The binder covered a surface made mostly of loops, with a little strand and helix at its edges, on a bacterial YbhB/YbcL family Raf kinase inhibitor-like protein. The starting design was a 78-residue minibinder with two helices joined by a loop. All structures and binding effects described here were computed, and none was measured.

Target sequence: MKLYLLPTLSLAALFSSNVFALDVRFANDTWNGVKIPEGQQCQKFGGNNPATPKWLVSDIPAGSDSILFEYSDRDSEKMNNGGHGRIQYRLDATDQPLEIPSVPGHSFDLPQGFSLVEAHRSPGWDKAGAYMPPCSGGKGHAYYVTVKTLQGDKVTAETVIELGTY

Starting binder: LSIEEQLQLVEMMIQQLERFNDDFLPEVDRRRAENGQEDDPLGELTEEGQRAFAILREVEQMLIFLHELKRELREQQQ

The two are predicted to dock like this:
Amino acid sequence: MKLYLLPTLSLAALFSSNVFALDVRFANDTWNGVKIPEGQQCQKFGGNNPATPKWLVSDIPAGSDSILFEYSDRDSEKMNNGGHGRIQYRLDATDQPLEIPSVPGHSFDLPQGFSLVEAHRSPGWDKAGAYMPPCSGGKGHAYYVTVKTLQGDKVTAETVIELGTY
Amino acid sequence: LSIEEQLQLVEMMIQQLERFNDDFLPEVDRRRAENGQEDDPLGELTEEGQRAFAILREVEQMLIFLHELKRELREQQQ
Repeated sequence: MKLYLLPTLSLAALFSSNVFALDVRFANDTWNGVKIPEGQQCQKFGGNNPATPKWLVSDIPAGSDSILFEYSDRDSEKMNNGGHGRIQYRLDATDQPLEIPSVPGHSFDLPQGFSLVEAHRSPGWDKAGAYMPPCSGGKGHAYYVTVKTLQGDKVTAETVIELGTY
Repeated sequence: LSIEEQLQLVEMMIQQLERFNDDFLPEVDRRRAENGQEDDPLGELTEEGQRAFAILREVEQMLIFLHELKRELREQQQ
């Protein structure tokens, strides 16, 4: 009986070694994943210094050197898949949970540690910047972020966080 | 020019381009409203709209470049 269990354990070990669950949470209760916080919409629709959430990130795979944040509108073909901005954060520290600062909307002046991968895809809709805040005009679009940890160009982990509707 | 003087010029250019954008966006929105283009919010289907879009893209690319240059110049001060 014990010898017949070893092959089963080895098979389970192979499957269990495939995936690290990247953990990404809002650093404060302002963001709830259900509704975009009042004032976090774009400037065009009366936003008040809108910015990305501050994040708490943990379970980052060893050897990762950056985190890529891809902000998206699920209900817009043009603005989906990173269309609200793709912004990368350099990993210099090993401490976890790692706190990631907010990135201001409507600006190309990124906080320290950030670099721009791709600006938002809607020039002329509102004041330009690296990050476009939710800008549907309150039509109930679902906003989300794809968070990817990277080693060079290789994705080491990935998760999706719902930002809420606007 | 010194690093400090180059930074001052870059910051002035950023400010001027942002002022241009702030002044130009309301004009683009006014033209959209006059044309009644609900299905084309950026005016991409018209020649006038495509020209306005191209101007805004160029200004955006200049702002991206200037912010990168500002970061590089600040690093040289370190």

The binder's first helix lay along the target loop from Pro123 to Ala128, and its Asp29 formed a salt bridge with target Lys44. The connecting loop reached target Trp125 and Lys78. The second helix ran from target Pro123 to a patch formed by target Phe108, Asp109 and Leu116.

## Mutant 1: positions 19 and 26

With Arg19 changed to Gln and Pro26 to Ala, the binder was predicted to bind more tightly than the starting design, and both changes were kept. Neither first-helix position touched the target steadily, before or after. Proline interrupts helical hydrogen bonding, so alanine may have steadied the helix, though the changes were not tested separately.

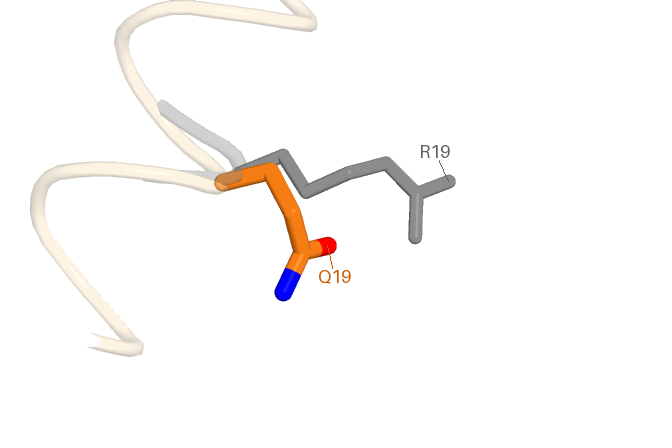
Arg19 to Gln, with no target residue near enough to draw; close-ups show old side chains in gray, new ones in orange and target residues in blue. Throughout, dashed lines are the polar contacts of just the one model drawn; a bond that most other predictions lack is treated as absent in the text.

## Mutant 2: positions 41 and 71

Changing Pro41 to Glu and Arg71 to Lys tightened predicted binding, giving a new best design so far. In the connecting loop, Pro41 had rested on target Trp125. Glu41 instead formed a salt bridge with target Lys78 and a hydrogen bond to target Ser122, polar interactions that proline's ring cannot offer. Position 71, in the second helix, only brushed the target with either residue.

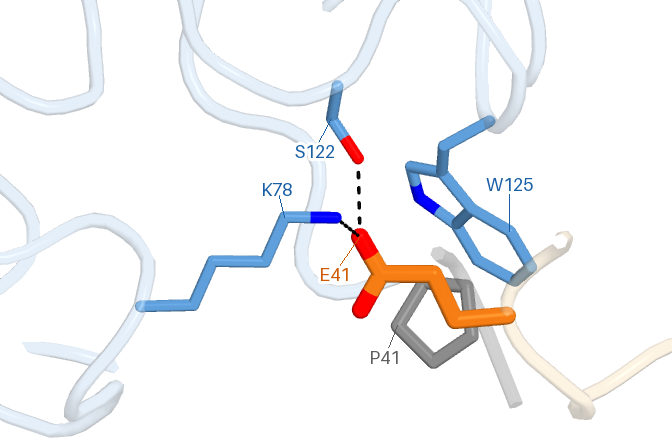
Pro41 to Glu, with target Lys78, Ser122 and Trp125.

## Mutant 3: positions 41 and 42

The loop changes Glu41 to Pro and Leu42 to Ile were predicted to weaken binding, so mutant 2 remained the best design so far. Proline gave up the bonds to target Lys78 and Ser122, a plausible cost. Ile42 also lost leucine's packing on target Gly124 and only grazed target Lys78.

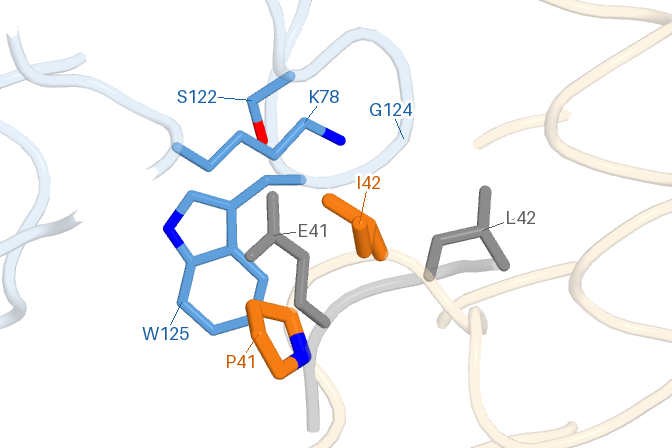
Glu41 to Pro and Leu42 to Ile, with target Lys78, Ser122, Gly124 and Trp125.

## Mutant 4: positions 21 and 25

Asn21 to Lys with Leu25 to Asn was predicted to bind much more weakly and was dropped. In the first helix, Leu25 had packed on target Gly124, Asp126 and Lys127, whereas polar Asn25 hardly touched that loop. Lys21 made closer contact than asparagine had, but brought a positive charge beside target Lys127. Both lost packing and repulsion could have contributed.

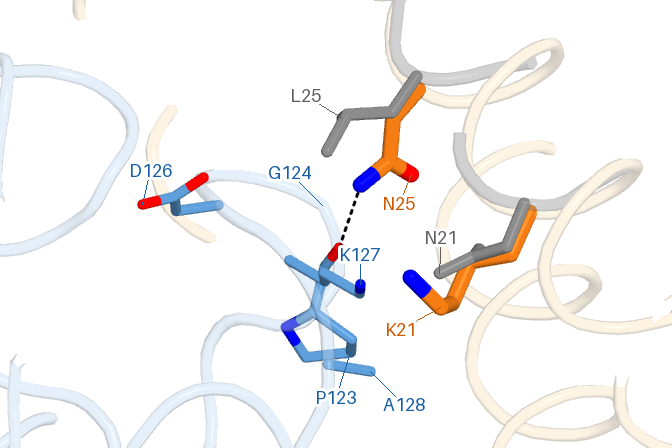
Leu25 to Asn and Asn21 to Lys, with target Pro123, Gly124, Asp126, Lys127 and Ala128.

## Mutant 5: positions 21 and 67

Weaker binding was predicted for Asn21 to Tyr with His67 to Phe, and the pair was not kept. Tyr21 reached further than asparagine, packing on the target loop and hydrogen bonding to the backbone of its Pro123 and Ala128. In the second helix, Phe67 lay against target Phe108 and Asp109 as histidine had. A nonpolar ring may suit that aspartate less well, and Glu41 also lost its bond to target Ser122.

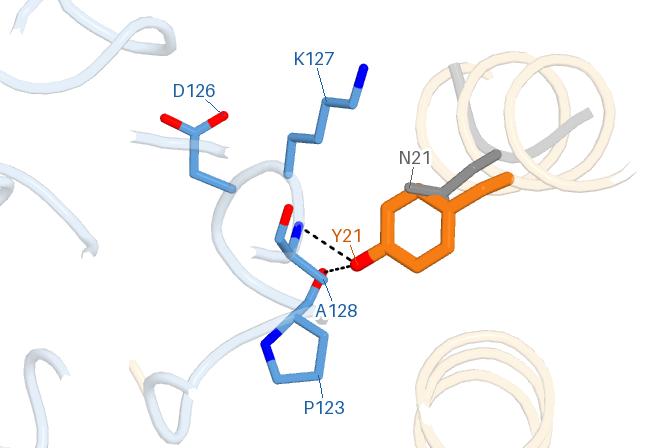
Asn21 to Tyr, with target Pro123, Asp126, Lys127 and Ala128.

## Mutant 6: positions 32 and 57

Replacing Arg32 with Trp and Arg57 with Val weakened predicted binding sharply, and both changes were discarded. Although close to the like charge of target Lys44, first-helix Arg32 had hydrogen bonded to the backbone of target Gly124 and packed on target Trp125. Tryptophan kept only the packing. Second-helix Val57 still met target Pro123, making the lost bond the likelier cause.

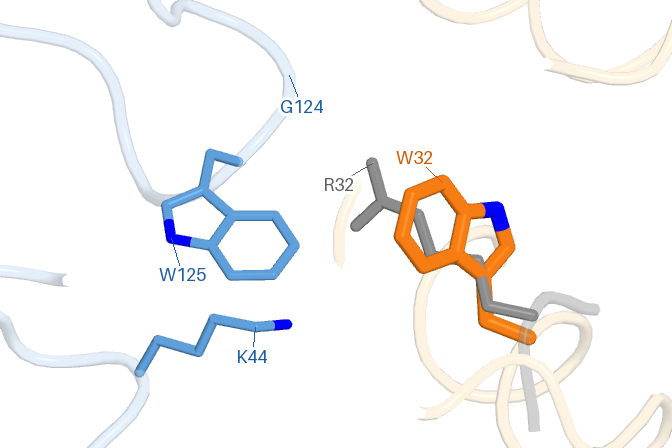
Arg32 to Trp, with target Lys44, Gly124 and Trp125.

## Mutant 7: positions 42 and 64

The mutant carrying Leu42 to Asp and Ile64 to Leu was predicted to bind more weakly and was set aside. Asp42 traded packing on target Gly124 for a hydrogen bond to target Ser76, while neighbouring Glu41 came near target Asp73, a potentially repulsive pairing. In the second helix, Leu64 retained isoleucine's contacts with target Phe108 and Leu116.

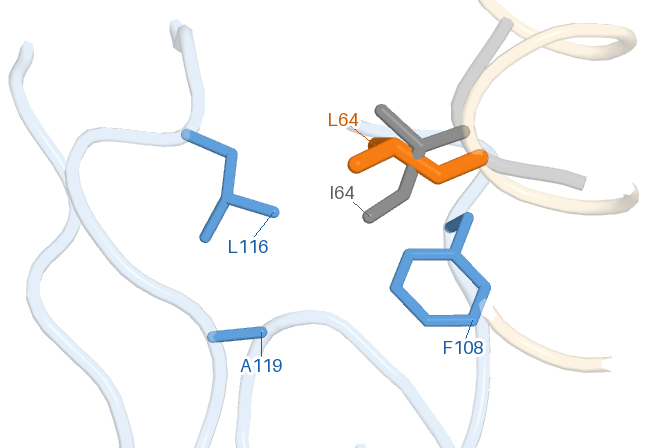
Ile64 to Leu, with target Phe108, Leu116 and Ala119.

## Mutant 8: positions 41 and 57

Glu41 to Pro, this time with Arg57 to Glu, was predicted to bind more weakly than mutant 2, which stayed in place. Position 57 packed on target Pro123 with either charge. Pro41 returned to target Trp125, giving up target Lys78 and Ser122. Together with mutant 3, this suggested that glutamate's polar contacts were worth more than proline's packing.

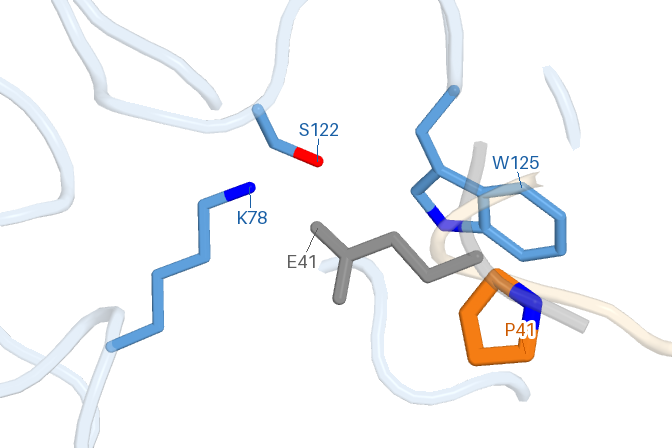
Glu41 to Pro, with target Lys78, Ser122 and Trp125.

## Mutant 9: positions 25 and 38

Predicted binding weakened with Leu25 to Val and Glu38 to Arg, so neither was carried forward. The shorter valine still met target Gly124 and Asp126 but no longer packed on target Lys127, and Arg32 lost its backbone hydrogen bond. In the connecting loop, Arg38 lost glutamate's faint contact with target Lys44 and Trp125, perhaps repelled by the lysine.

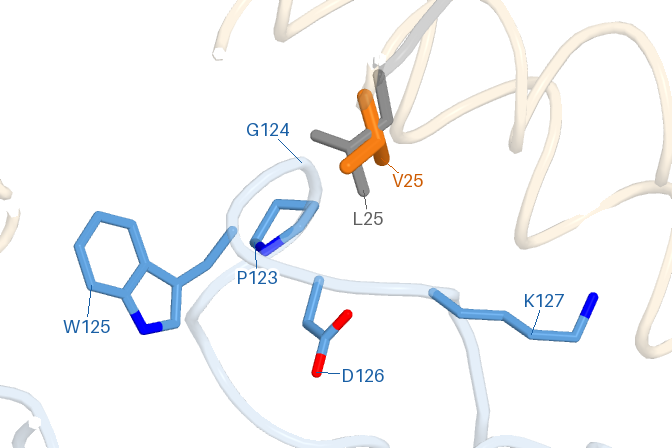
Leu25 to Val, with the target loop from Pro123 to Lys127.

## Mutant 10: positions 53 and 56

Phe53 to Ile and Leu56 to Lys, both in the second helix, gave weaker predicted binding and were dropped. Position 53 moved from target Pro123 toward target Trp125, and Lys56 hydrogen bonded to the backbone of target Gly124 and Asp126, where leucine had made little contact. However, the binder shifted, breaking Asp29's salt bridge and Arg32's hydrogen bond. The new contacts apparently did not compensate.

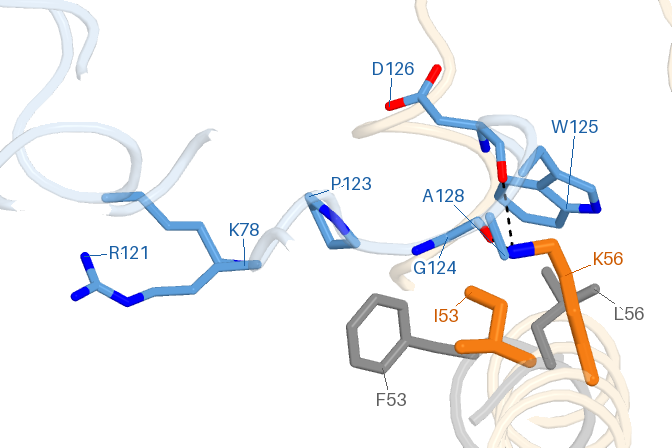
Phe53 to Ile and Leu56 to Lys, with target Lys78, Arg121 and the loop around Gly124.

## Mutant 11: positions 32 and 64

Combining Arg32 to Met with Ile64 to Thr was predicted to weaken binding greatly, and the mutant was discarded. The binder could not be placed reliably, so its new contacts were unknown. Methionine cannot make arginine's hydrogen bond to target Gly124, and small, polar threonine would probably cover target Phe108 and Leu116 less well than isoleucine.

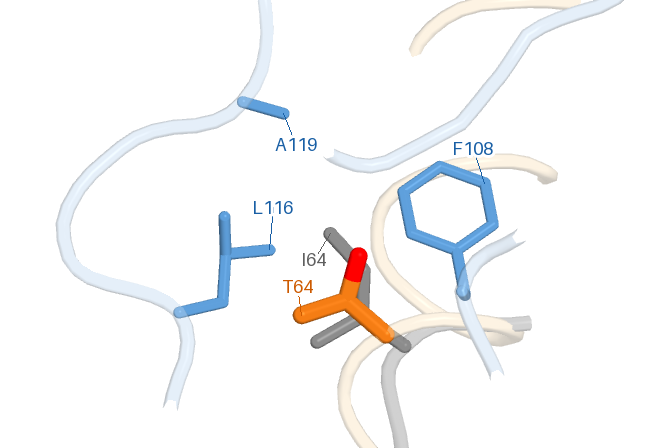
Ile64 to Thr, with target Phe108, Leu116 and Ala119.

## Mutant 12: positions 22 and 56

With Asp22 to Tyr and Leu56 to Tyr, the binder was predicted to bind more weakly, leaving mutant 2 ahead. First-helix Asp22 had formed a salt bridge with target Lys127, while Tyr22 found no steady partner. Tyr56 gained packing on target Pro123 and Ala128 and a hydrogen bond to the latter's backbone. Losing the charge pair may have outweighed these gains.

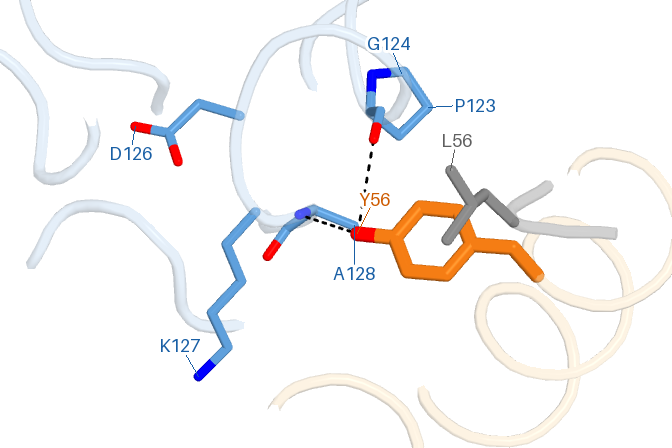
Leu56 to Tyr, with target Pro123, Gly124, Asp126, Lys127 and Ala128.

## Mutant 13: positions 8 and 53

Gln8 to Ala with Phe53 to Leu was predicted to bind more tightly and became the best design so far. First-helix position 8 had no steady target contact in either form, and Leu53 only skimmed target Pro123 and Gly124, where phenylalanine had packed. The contacts did not explain the gain.

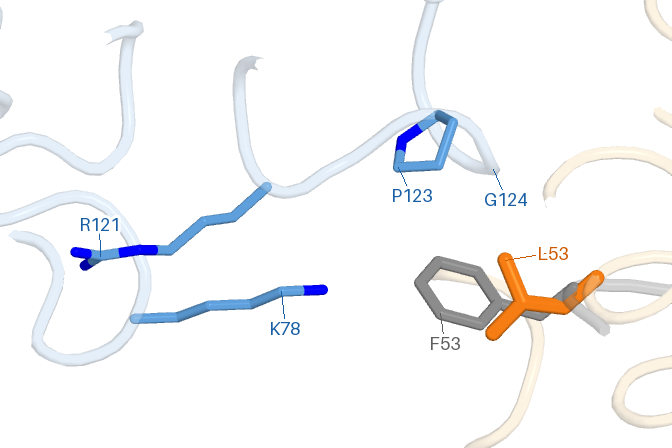
Phe53 to Leu, with target Lys78, Arg121, Pro123 and Gly124.

## Mutant 14: positions 25 and 32

Much weaker binding was predicted for Leu25 to Gln with Arg32 to Gly, so mutant 13 stood. Gln25 kept leucine's packing on target Asp126 and Lys127 and added hydrogen bonds to the loop's backbone. Glycine, however, lost arginine's hold on target Gly124 and Trp125, and the binder shifted. Each replacement of Arg32 had now accompanied a large predicted loss, though always alongside another change.

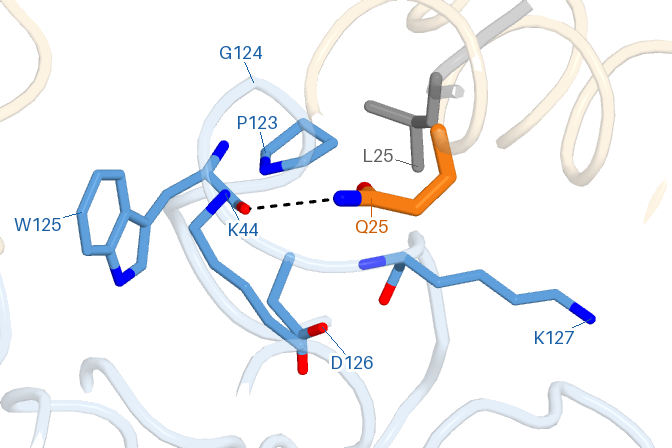
Leu25 to Gln, with target Lys44 and the loop from Pro123 to Lys127.

## Mutant 15: positions 21, 40, 56 and 60

Together, Asn21 to Tyr, Asp40 to Glu, Leu56 to Phe and Glu60 to Val tightened predicted binding, making this the best design so far. Where asparagine had made little contact, Tyr21 packed on target Lys127 and Ala128 and hydrogen bonded to the backbone of target Gly124 and Asp126. Phe56 turned leucine's light touch on target Pro123 and Gly124 into packing. Second-helix Val60 lost contact with target Ala128 but offered target Phe108 a nonpolar partner in place of a charge. Loop position 40 still only brushed target Trp125.

No single change could take the credit. Tyr21 had also appeared in mutant 5, with different backbone partners and weaker predicted binding, so its value may depend on the accompanying changes.

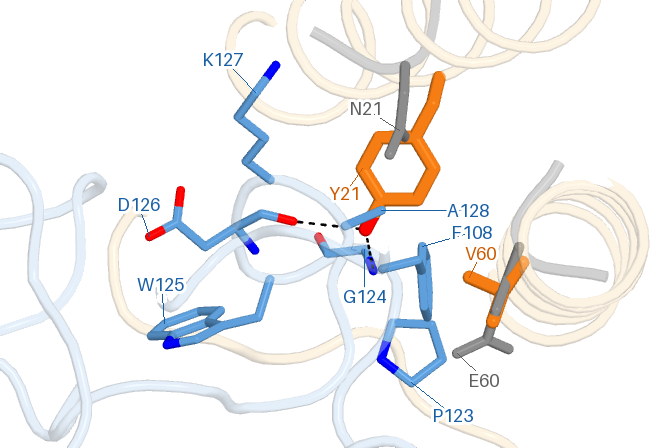
Asn21 to Tyr and Glu60 to Val, with target Phe108 and the loop from Pro123 to Ala128.

## Mutant 16: positions 25, 38, 53 and 71

Leu25 to Phe, Glu38 to Asp, Leu53 to Glu and Lys71 to Trp together weakened predicted binding greatly, and none was kept. Phe25 added packing on target Trp125, but Tyr21 switched backbone partners and Asp22 lost its salt bridge to target Lys127, suggesting that the ring disturbed its neighbours. Trp71 lost the hydrogen bond that Lys71 had by then formed with the backbone of target Phe114. Glu53 gained a salt bridge to target Lys78, and position 38 stayed peripheral.

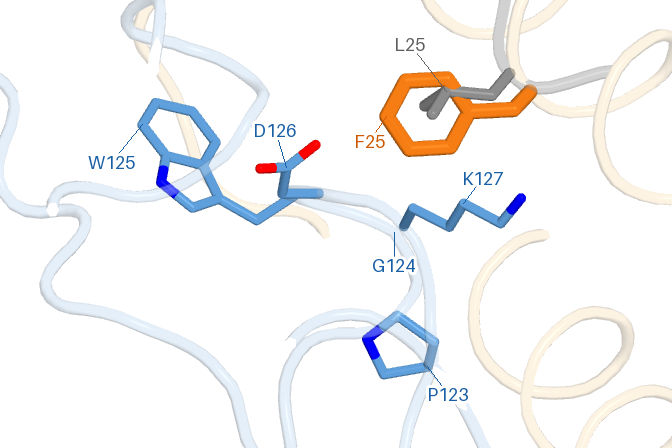
Leu25 to Phe, with the target loop from Pro123 to Lys127.

## Mutant 17: positions 39 and 56

Changing Asp39 to Lys and Phe56 to His was predicted to weaken binding, so mutant 15 was retained. Loop position 39 grazed target Phe45 and Trp125 with either charge. His56 kept phenylalanine's packing and added a hydrogen bond to the backbone of target Pro123, but Tyr21 exchanged its bonds to target Gly124 and Asp126 for one to target Ala128. The more polar ring may have unsettled that arrangement.

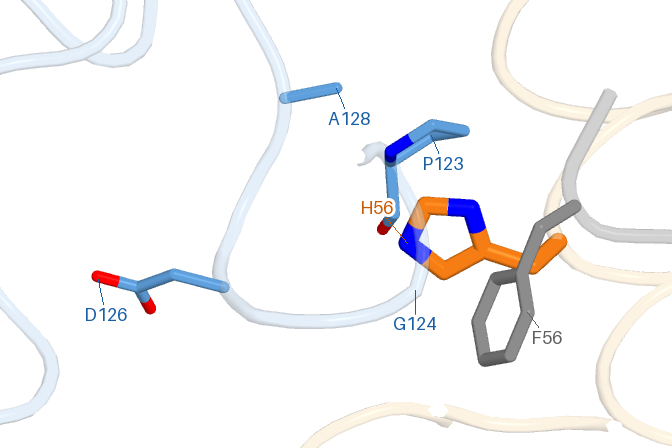
Phe56 to His, with target Pro123, Gly124, Asp126 and Ala128.

## What the predictions favor

Mutant 15 was the best design overall, combining its changes with those of mutants 1, 2 and 13. It had a confidently modelled interface and was predicted to bind much more tightly than the starting design.

Final binder: LSIEEQLALVEMMIQQLEQFYDDFLAEVDRRRAENGQEDEELGELTEEGQRALAIFREVVQMLIFLHELKKELREQQQ

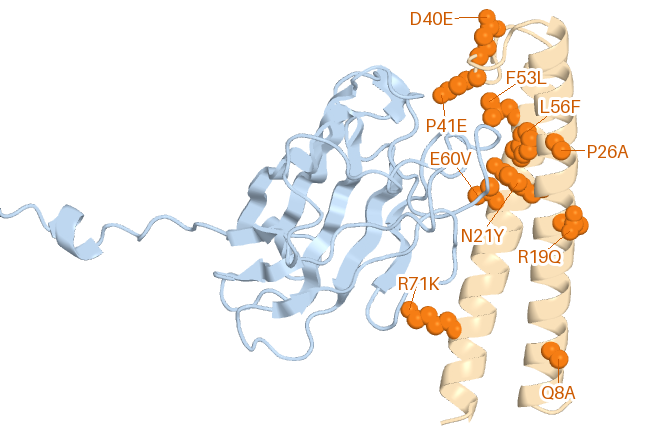
The final complex, with the target in pale blue, the binder in pale orange and side chains that differ from the start as orange spheres.

On the target loop from Pro123 to Ala128, the predictions favored close packing combined with hydrogen bonds to the backbone. The binder supplied these through Arg32, a medium-sized hydrophobic Leu25, and aromatic Tyr21 and Phe56. Around that loop, acidic Asp22, Asp29 and Glu41 paired with target Lys127, Lys44 and Lys78, respectively.

At the other patch, nonpolar Val60, Leu63 and Ile64 covered target Phe108, with Ile64 also reaching target Leu116. His67 lay against target Phe108 and Asp109, basic Lys70 and Arg74 paired with that aspartate, and Lys71 bonded to the backbone of target Phe114.

Because changes always came in groups, advice on single positions remains an inference. The predictions argued against replacing Arg32 or Leu25, restoring proline at binder position 41, removing the acid at 22, putting lysine at 21, or using polar side chains at 56 or 64. New hydrogen bonds were not enough when established contacts were lost along the way.